Editing a nanobody against a carboxymuconolactone decarboxylase-like protein

The target is a carboxymuconolactone decarboxylase-like domain-containing protein from Bacillota.

Target sequence: MVDNCFGDYYTRQGLNYQERELMTFCYLAAQGGVEPQLEGHAEANIQNGNDYLFLIKVISQNLPLIGYPRSLNALRCATEAKAKVEEQ

Starting nanobody, numbered sequentially along the chain: QVQLQESGGGLVQAGGSLRLSCAASGRTFNTLFNGWFRQAPGKEREFVAAIISDGGSTYDADSVKGRFAISRDNAKNTVYLQMNSLKPEDTAVYYCAALNLDEESGKYTLTQYWGQGTQVTVSS

Here is the predicted structure of the unmutated complex.
């Protein structure tokens, strides 16, 4: 059956789970005030290929776009998420 | 541990300029951001400007955009705030800050270090 090849084609035409989770994390970081969701998406990123140090780099490079308070908040949420993932 | 020491504050007339300095010492290797904050009497401490340590990109608060510029001299481990076109509402104690990411045995800790503050007074 060619079902698997067809599914792979559709997956490659859109954002994969890892890419969608990173984009969602960045949107939530910019929005502010949604720390439980931000931490949860940080956990999802860390567990699915966008590791903690990569997220730190992404947040740091977004400083000029979202400013210091939102960057600090996102760094804290990612750090809490890292600690939670390590406990599992 | 990071220690931060501000200097350069003082009394200046409206429209004037000052340059603040923040000398950093100790374990400065892990600093992600440097920044300036200020606190006027009776108000909460507010963000002024930040600089990313690895690329030199900056972000300024709207209230100071176009008038203040943060910069860093890596050889001296010193962060600067150039303040131009000063207004009486810029009167405050100015604090230097550093945000560090430390790692020990796989555990990460974010720590924000503060200087003692330097007074800037802008007379009308």
């Amino acid at each position: 059956m060619v079902d698997n090849c067809f599914g792979d084609y559709y997956t490659r035409q859109g954002l994969n789970y890892q890419e969608r989770e990173l984009m969602t994390f960045c949107y939530l970081a910019a929005q502010g005030g949604v720390e439980p969701q931000l931490e949860g998406h940080a956990e999802a990123n860390i567990q699915n290929g966008n590791d903690y140090l990569f997220l730190i780099k992404v947040i740091s490079q977004n400083l000029p776009l979202i400013g210091y308070p939102r960057s600090l908040n996102a760094l804290r949420c990612a750090t809490e998420a890292k600690a939670k993932v390590e406990e599992q | 541990q990071v220690q931060l020491q501000e200097s350069g504050g003082g009394l200046v007339q409206a429209g004037g300029s000052l340059r603040l300095s923040c000398a950093a010492s100790g374990r400065t290797f892990n600093t992600l951001f440097n920044g300036w904050f200020r606190q006027a009497p009776g108000k909460e401490r507010e963000f002024v400007a930040a600089i990313i340590s690895d690329g030199g990109s900056t972000y300024d608060a709207d209230s100071v955009k176009g008038r203040f510029a943060i910069s860093r001299d890596n050889a001296k481990n010193t962060v600067y705030l150039q303040m131009n076109s000063l207004k009486p509402e810029d009167t405050a104690v100015y604090y230097c800050a550093a945000l560090n990411l430390d790692e020990e045995s796989g555990k990460y800790t974010l720590t924000q270090y503060w200087g003692q503050g330097t007074q800037v007074t802008v007379s009308s």

Every structure and every effect on binding described here comes from computation rather than experiment.

What are the nanobody edits T to I at position 58, Y to F at 59 and Y to P at 108 likely to do to binding?

Prediction: Likely diminish it sharply. In the starting nanobody, our parent sequence, T58 grazes target P64, Y59 rests against target P64 and G67, and Y108 meets target Y52, L53 and K82. The variant cannot be placed reliably, so its contacts are unknown. Proline may distort the CDR3 loop, but no single edit can be blamed.

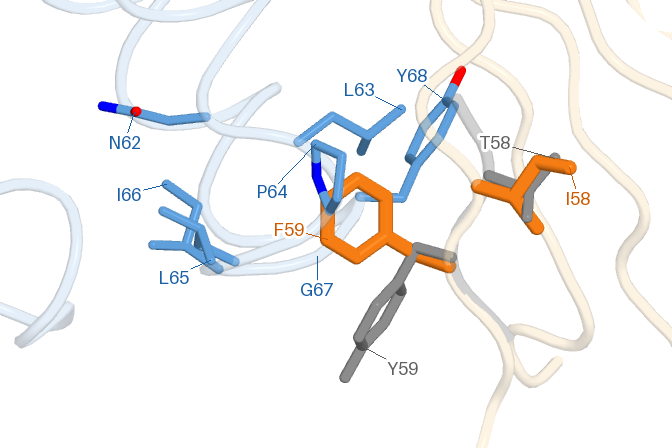
Edits 58 and 59 overlaid on the parent pose near target P64 and G67, with old side chains gray, new ones orange and target residues blue. Here and below, any dashes link polar atoms that lie close in one sampled model; the discussion ignores those that don't recur across predictions.

Which binds more strongly, the parent sequence or a variant with F to G at position 33, Y to L at 108 and L to Y at 110?

Prediction: The parent sequence, by far. Binder F33 nestles among target S60, L63, Y68, S71 and L75, while binder L110 lies against target L75 and R76. Glycine would plausibly leave a cavity and tyrosine could crowd its site, though there is no dependable model of this complex to check.

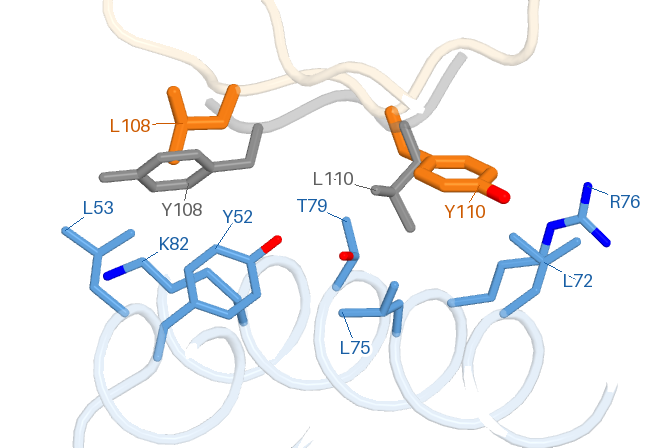
Edits 108 and 110 overlaid on the parent pose near target Y52, L75, R76 and K82.

Does binding rise after L to A at position 110?

Prediction: No, it falls steeply. This edit alone leaves the nanobody without a convincing placement. Alanine is probably too short to replace leucine's hydrophobic contact with target L75 and R76.

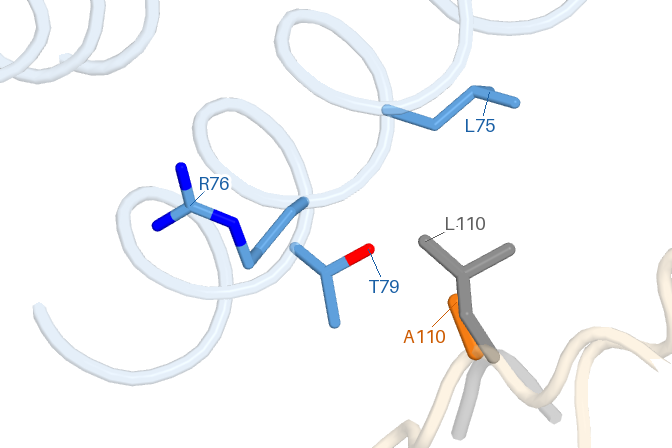
L to A at 110, beside target L75, R76 and T79.

Is I to L at position 52, with Y to K at 108, harmful or helpful to the complex?

Prediction: Very harmful. Binder I52 touches target L63 and P64, and leucine branches differently. Lysine at 108 would put a positive charge near target K82. Either could matter, but the variant's position is too uncertain to tell.

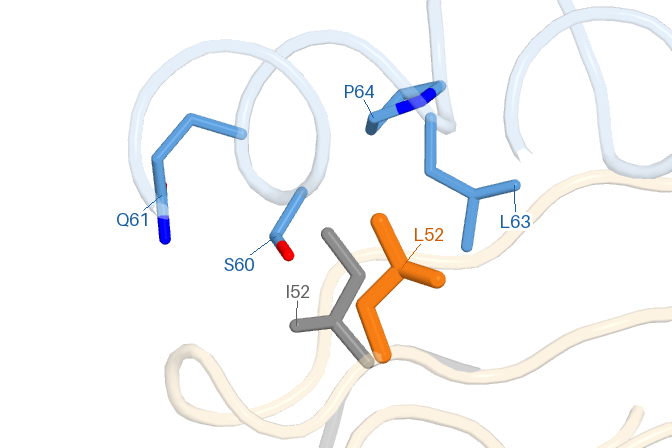
I to L at 52, overlaid on the parent pose near target L63 and P64.

How does a variant with L to I at position 99 and L to H at 101 fare against the parent sequence?

Prediction: It fares much worse. Binder L99 contacts target L72, and binder L101 contacts target Y52 and I56. The more polar histidine may suit that greasy patch poorly, although the edits come together and yield no trustworthy structure.

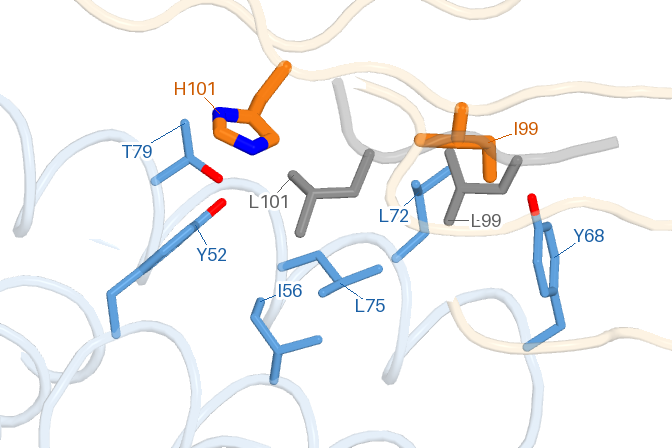
Edits 99 and 101, with target Y52, I56 and L72.

What are F to I at position 33 and L to F at 99 likely to do to binding?

Prediction: Likely weaken it greatly. The binder loses a ring beside target L63, Y68 and L75 and gains one at the position facing target L72. No clear binding arrangement emerges, suggesting that shape matters here as well as hydrophobicity.

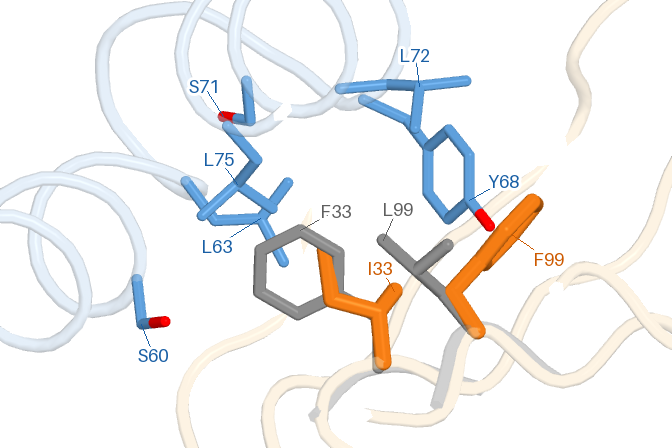
Edits 33 and 99 overlaid on the parent pose near target L63, Y68, L72 and L75.

Which binds more strongly, the parent sequence or a variant with Y to F at position 59, Y to H at 108 and L to T at 110?

Prediction: The parent sequence, by a wide margin. The new contacts cannot be read reliably. Threonine is smaller and more polar than leucine, so it may cover target L75 poorly, echoing the alanine trial, but the other edits could contribute.

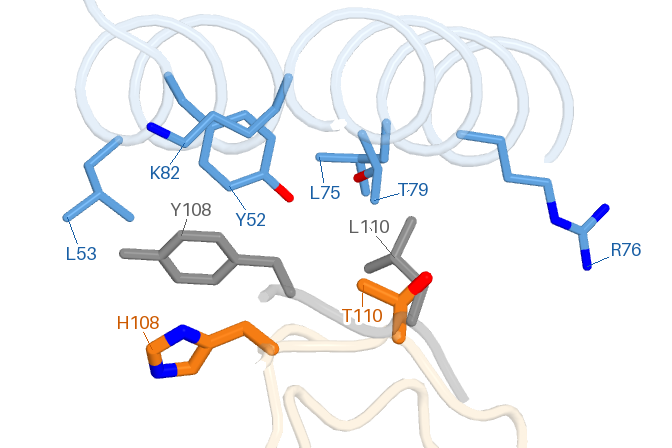
Edits 108 and 110 overlaid on the parent pose beside target Y52, L75 and K82.

Does binding rise after Y to R at position 59 and L to I at 110?

Prediction: Yes, it rises. Binder R59 keeps tyrosine's contacts with target P64 and G67 and adds hydrogen bonds to the backbone of target P64 and L65. Arginine's long side chain is well suited to reaching exposed carbonyl oxygens. Binder I110 still meets target L75 and R76, while binder A50 loses touch with target Y68. The hydrogen bonds are a plausible source of the gain, though neither edit is tested alone. Both enter the parent sequence.

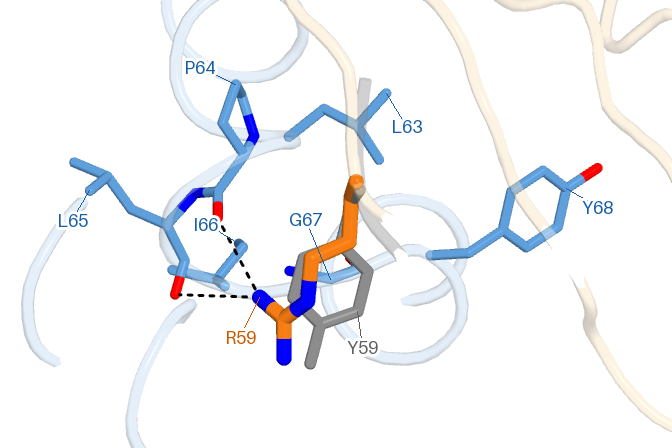
Y to R at 59, beside target P64, L65 and G67.

Is L to V at position 99 harmful or helpful to the complex?

Prediction: Helpful. Although smaller, valine keeps the contact with target L72 and adds one with target Y68. Elsewhere, binder F33 loses contact with target S60. A compact, branched side chain may let Y68 settle closer. The edit is carried forward.

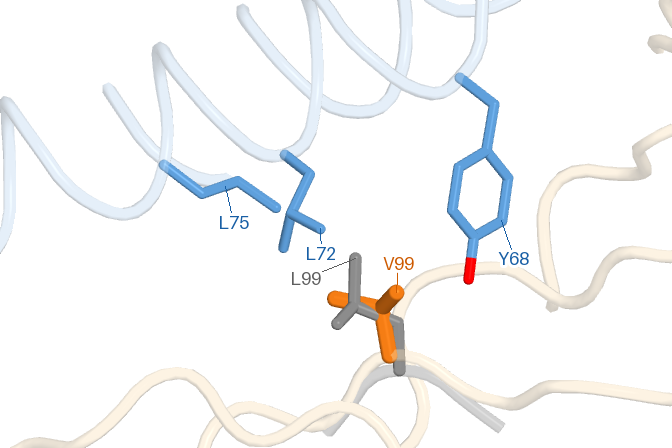
L to V at 99, with target Y68, L72 and L75.

How does a variant with L to F at position 101 and Y to L at 108 compare with the parent sequence?

Prediction: It fares worse. Both positions still touch target Y52, and 108 still reaches target K82, but the contact with target L53 passes from 108 to 101. So even a trade does not readily explain the decline.

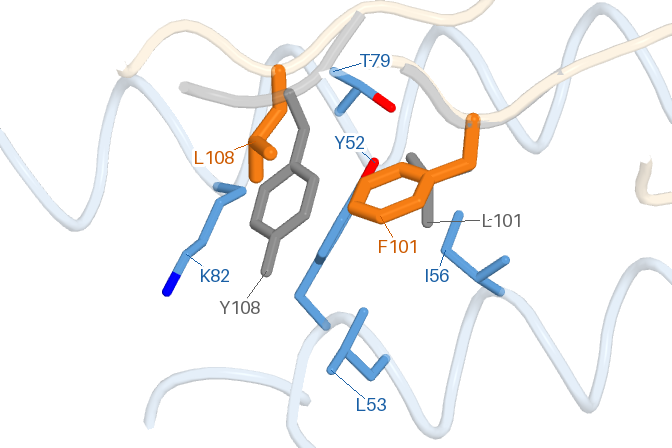
Edits 101 and 108, near target Y52, L53 and K82.

What are T to I at position 31, L to I at 32 and I to V at 52 likely to do to binding?

Prediction: Likely enhance it. Binder position 31 has no lasting contact before or after, and I32 inherits leucine's partners, target I56 and L75. Binder I52 by now touches target S60, Q61, L63 and P64, whereas valine keeps only S60 and L63. Meanwhile binder D54 gains a backbone hydrogen bond to target Q61, and binder Y108 lets go of target L53. The smaller valine may give the CDR2 loop room to form that bond, but the credit cannot be divided. All three edits join the parent sequence.

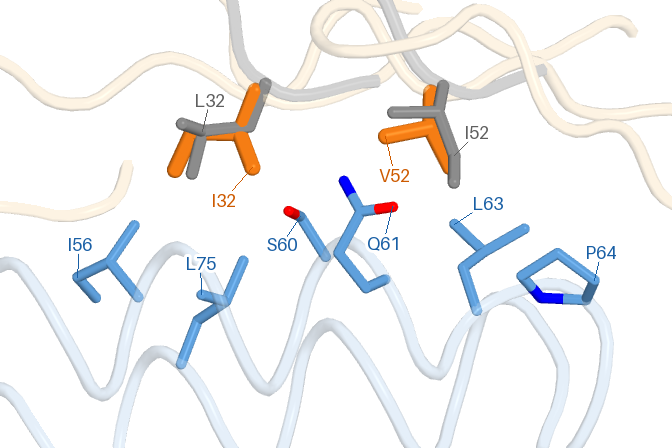
Edits 32 and 52, with target I56, S60, Q61, L63 and L75.

Which binds more strongly, the parent sequence or a variant with N to T at position 34 and Q to L at 112?

Prediction: The parent sequence appears stronger. Binder Q112 lies against target Y68 and hydrogen bonds to it. Leucine's side chain cannot make that bond and only brushes target Y68 and R76. Binder position 34 also loses its faint contact with Y68, so a looser hold on this tyrosine is the likely cost.

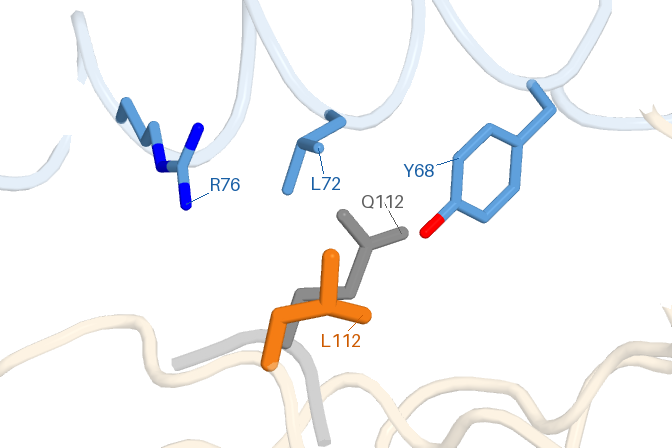
Q to L at 112, beside target Y68, L72 and R76.

Does binding rise after F to Y at position 33, A to Y at 97 and L to T at 101?

Prediction: No, it falls a long way. Binder Y33 hydrogen bonds to the backbone of target I59 and picks up target S60, but leaves target Y68. Binder Y97 presses on Y68, which alanine only grazed, and binder T101 still touches target Y52. Around them, binder R59 gains target L63, while binder A50, V99 and Q112 lose their packing against target L63, L72 and Y68, respectively. The added bulk seems to unsettle the neighboring fit.

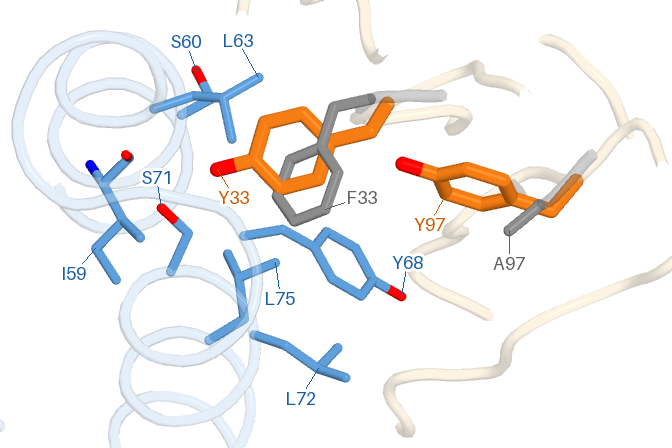
Edits 33 and 97, among target I59, L63, Y68 and S71.

Is D to M at position 54 harmful or helpful to the complex?

Prediction: Neither; it is roughly neutral. The backbone hydrogen bond to target Q61 survives, methionine adds a contact with target K57, and binder F33 picks up target L72. These extra contacts apparently count for little, and the parent sequence keeps D54.

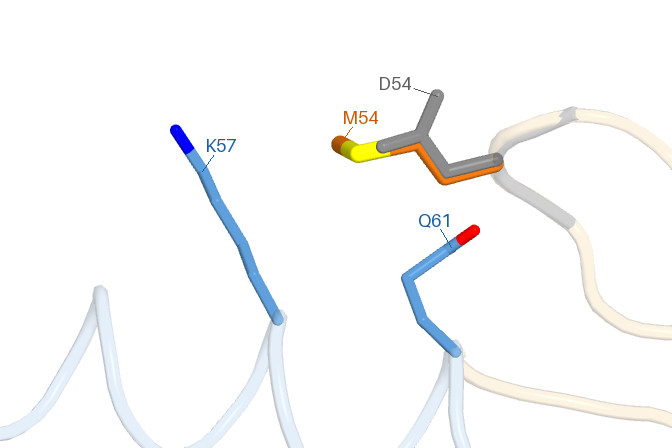
D to M at 54, beside target K57 and Q61.

How does a variant with Y to T at position 108 fare against the parent sequence?

Prediction: About equally. Tyrosine rests against target Y52 and K82, whereas threonine touches target Y52 and T79 and hydrogen bonds to K82. Binder F33 also gains target L72, and binder I110 gains target T79. These contacts may offset the missing ring. The parent sequence keeps Y108.

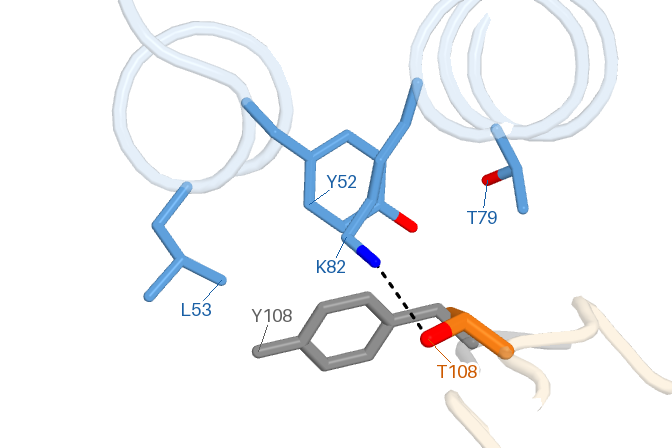
Y to T at 108, with target Y52, T79 and K82.

What are F to Y at position 33 and I to V at 110 likely to do to binding?

Prediction: Likely diminish it severely. Binder Y33 hydrogen bonds to target S71 and the backbone of target I59, but again trades target Y68 for S60. Binder A50 shifts from target L63 to Y68, and binder V110 retains target L75 and R76. The new bonds may not repay the cost of burying a hydroxyl, or valine may fill its site less well; the trial cannot separate the two.

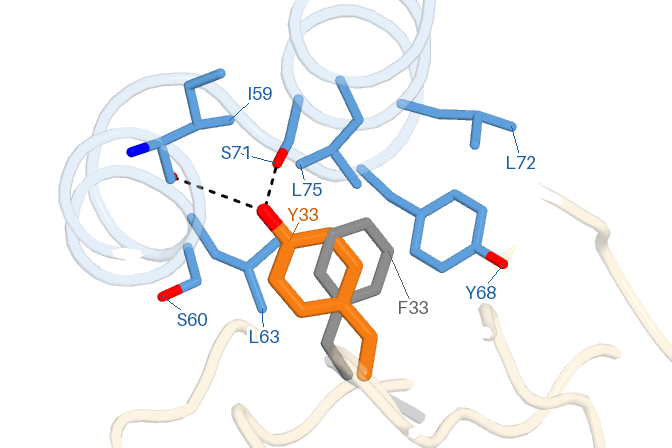
F to Y at 33, among target I59, L63, Y68 and S71.

The best design overall carries I31, I32, V52, R59, V99 and I110, and is predicted to bind far better than the starting nanobody, with a confidently modelled interface.

Final sequence: QVQLQESGGGLVQAGGSLRLSCAASGRTFNIIFNGWFRQAPGKEREFVAAIVSDGGSTRDADSVKGRFAISRDNAKNTVYLQMNSLKPEDTAVYYCAAVNLDEESGKYTITQYWGQGTQVTVSS

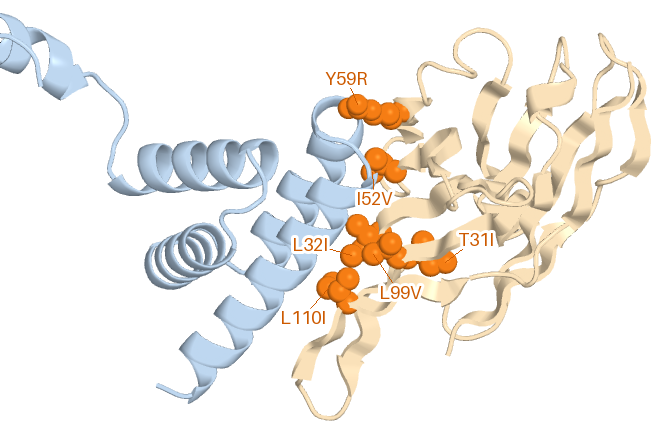
The final complex, with the target pale blue, the binder pale orange and side chains that differ from the start as orange spheres.

The predictions favor a closely fitted hydrophobic surface against this target's helices. At its center, binder F33 meets target L63, Y68, S71 and L75. Target Y68 is further enclosed by binder V99, the framework rings F37 and F47, and the hydrogen-bonding Q112. Branched aliphatic side chains suit the surrounding sites: binder I32 against target I56 and L75, V52 against target S60 and L63, L101 against target Y52, and isoleucine or leucine at 110 against target L75 and R76.

Toward the edges, the favored design has an arginine at 59 that reaches the target backbone at P64 and L65, plus a backbone hydrogen bond from 54 to target Q61. There is some freedom here, since binder position 54 accepts aspartate or methionine, and 108 accepts tyrosine or threonine.

The clearest thing to avoid, according to the predictions, is shrinking binder position 110 to alanine. They also disfavor every variant that replaces F33, L101 or Q112, although those edits always come with others. Preserving the fit around target Y68 and L75 appears to matter more than adding hydrogen bonds nearby.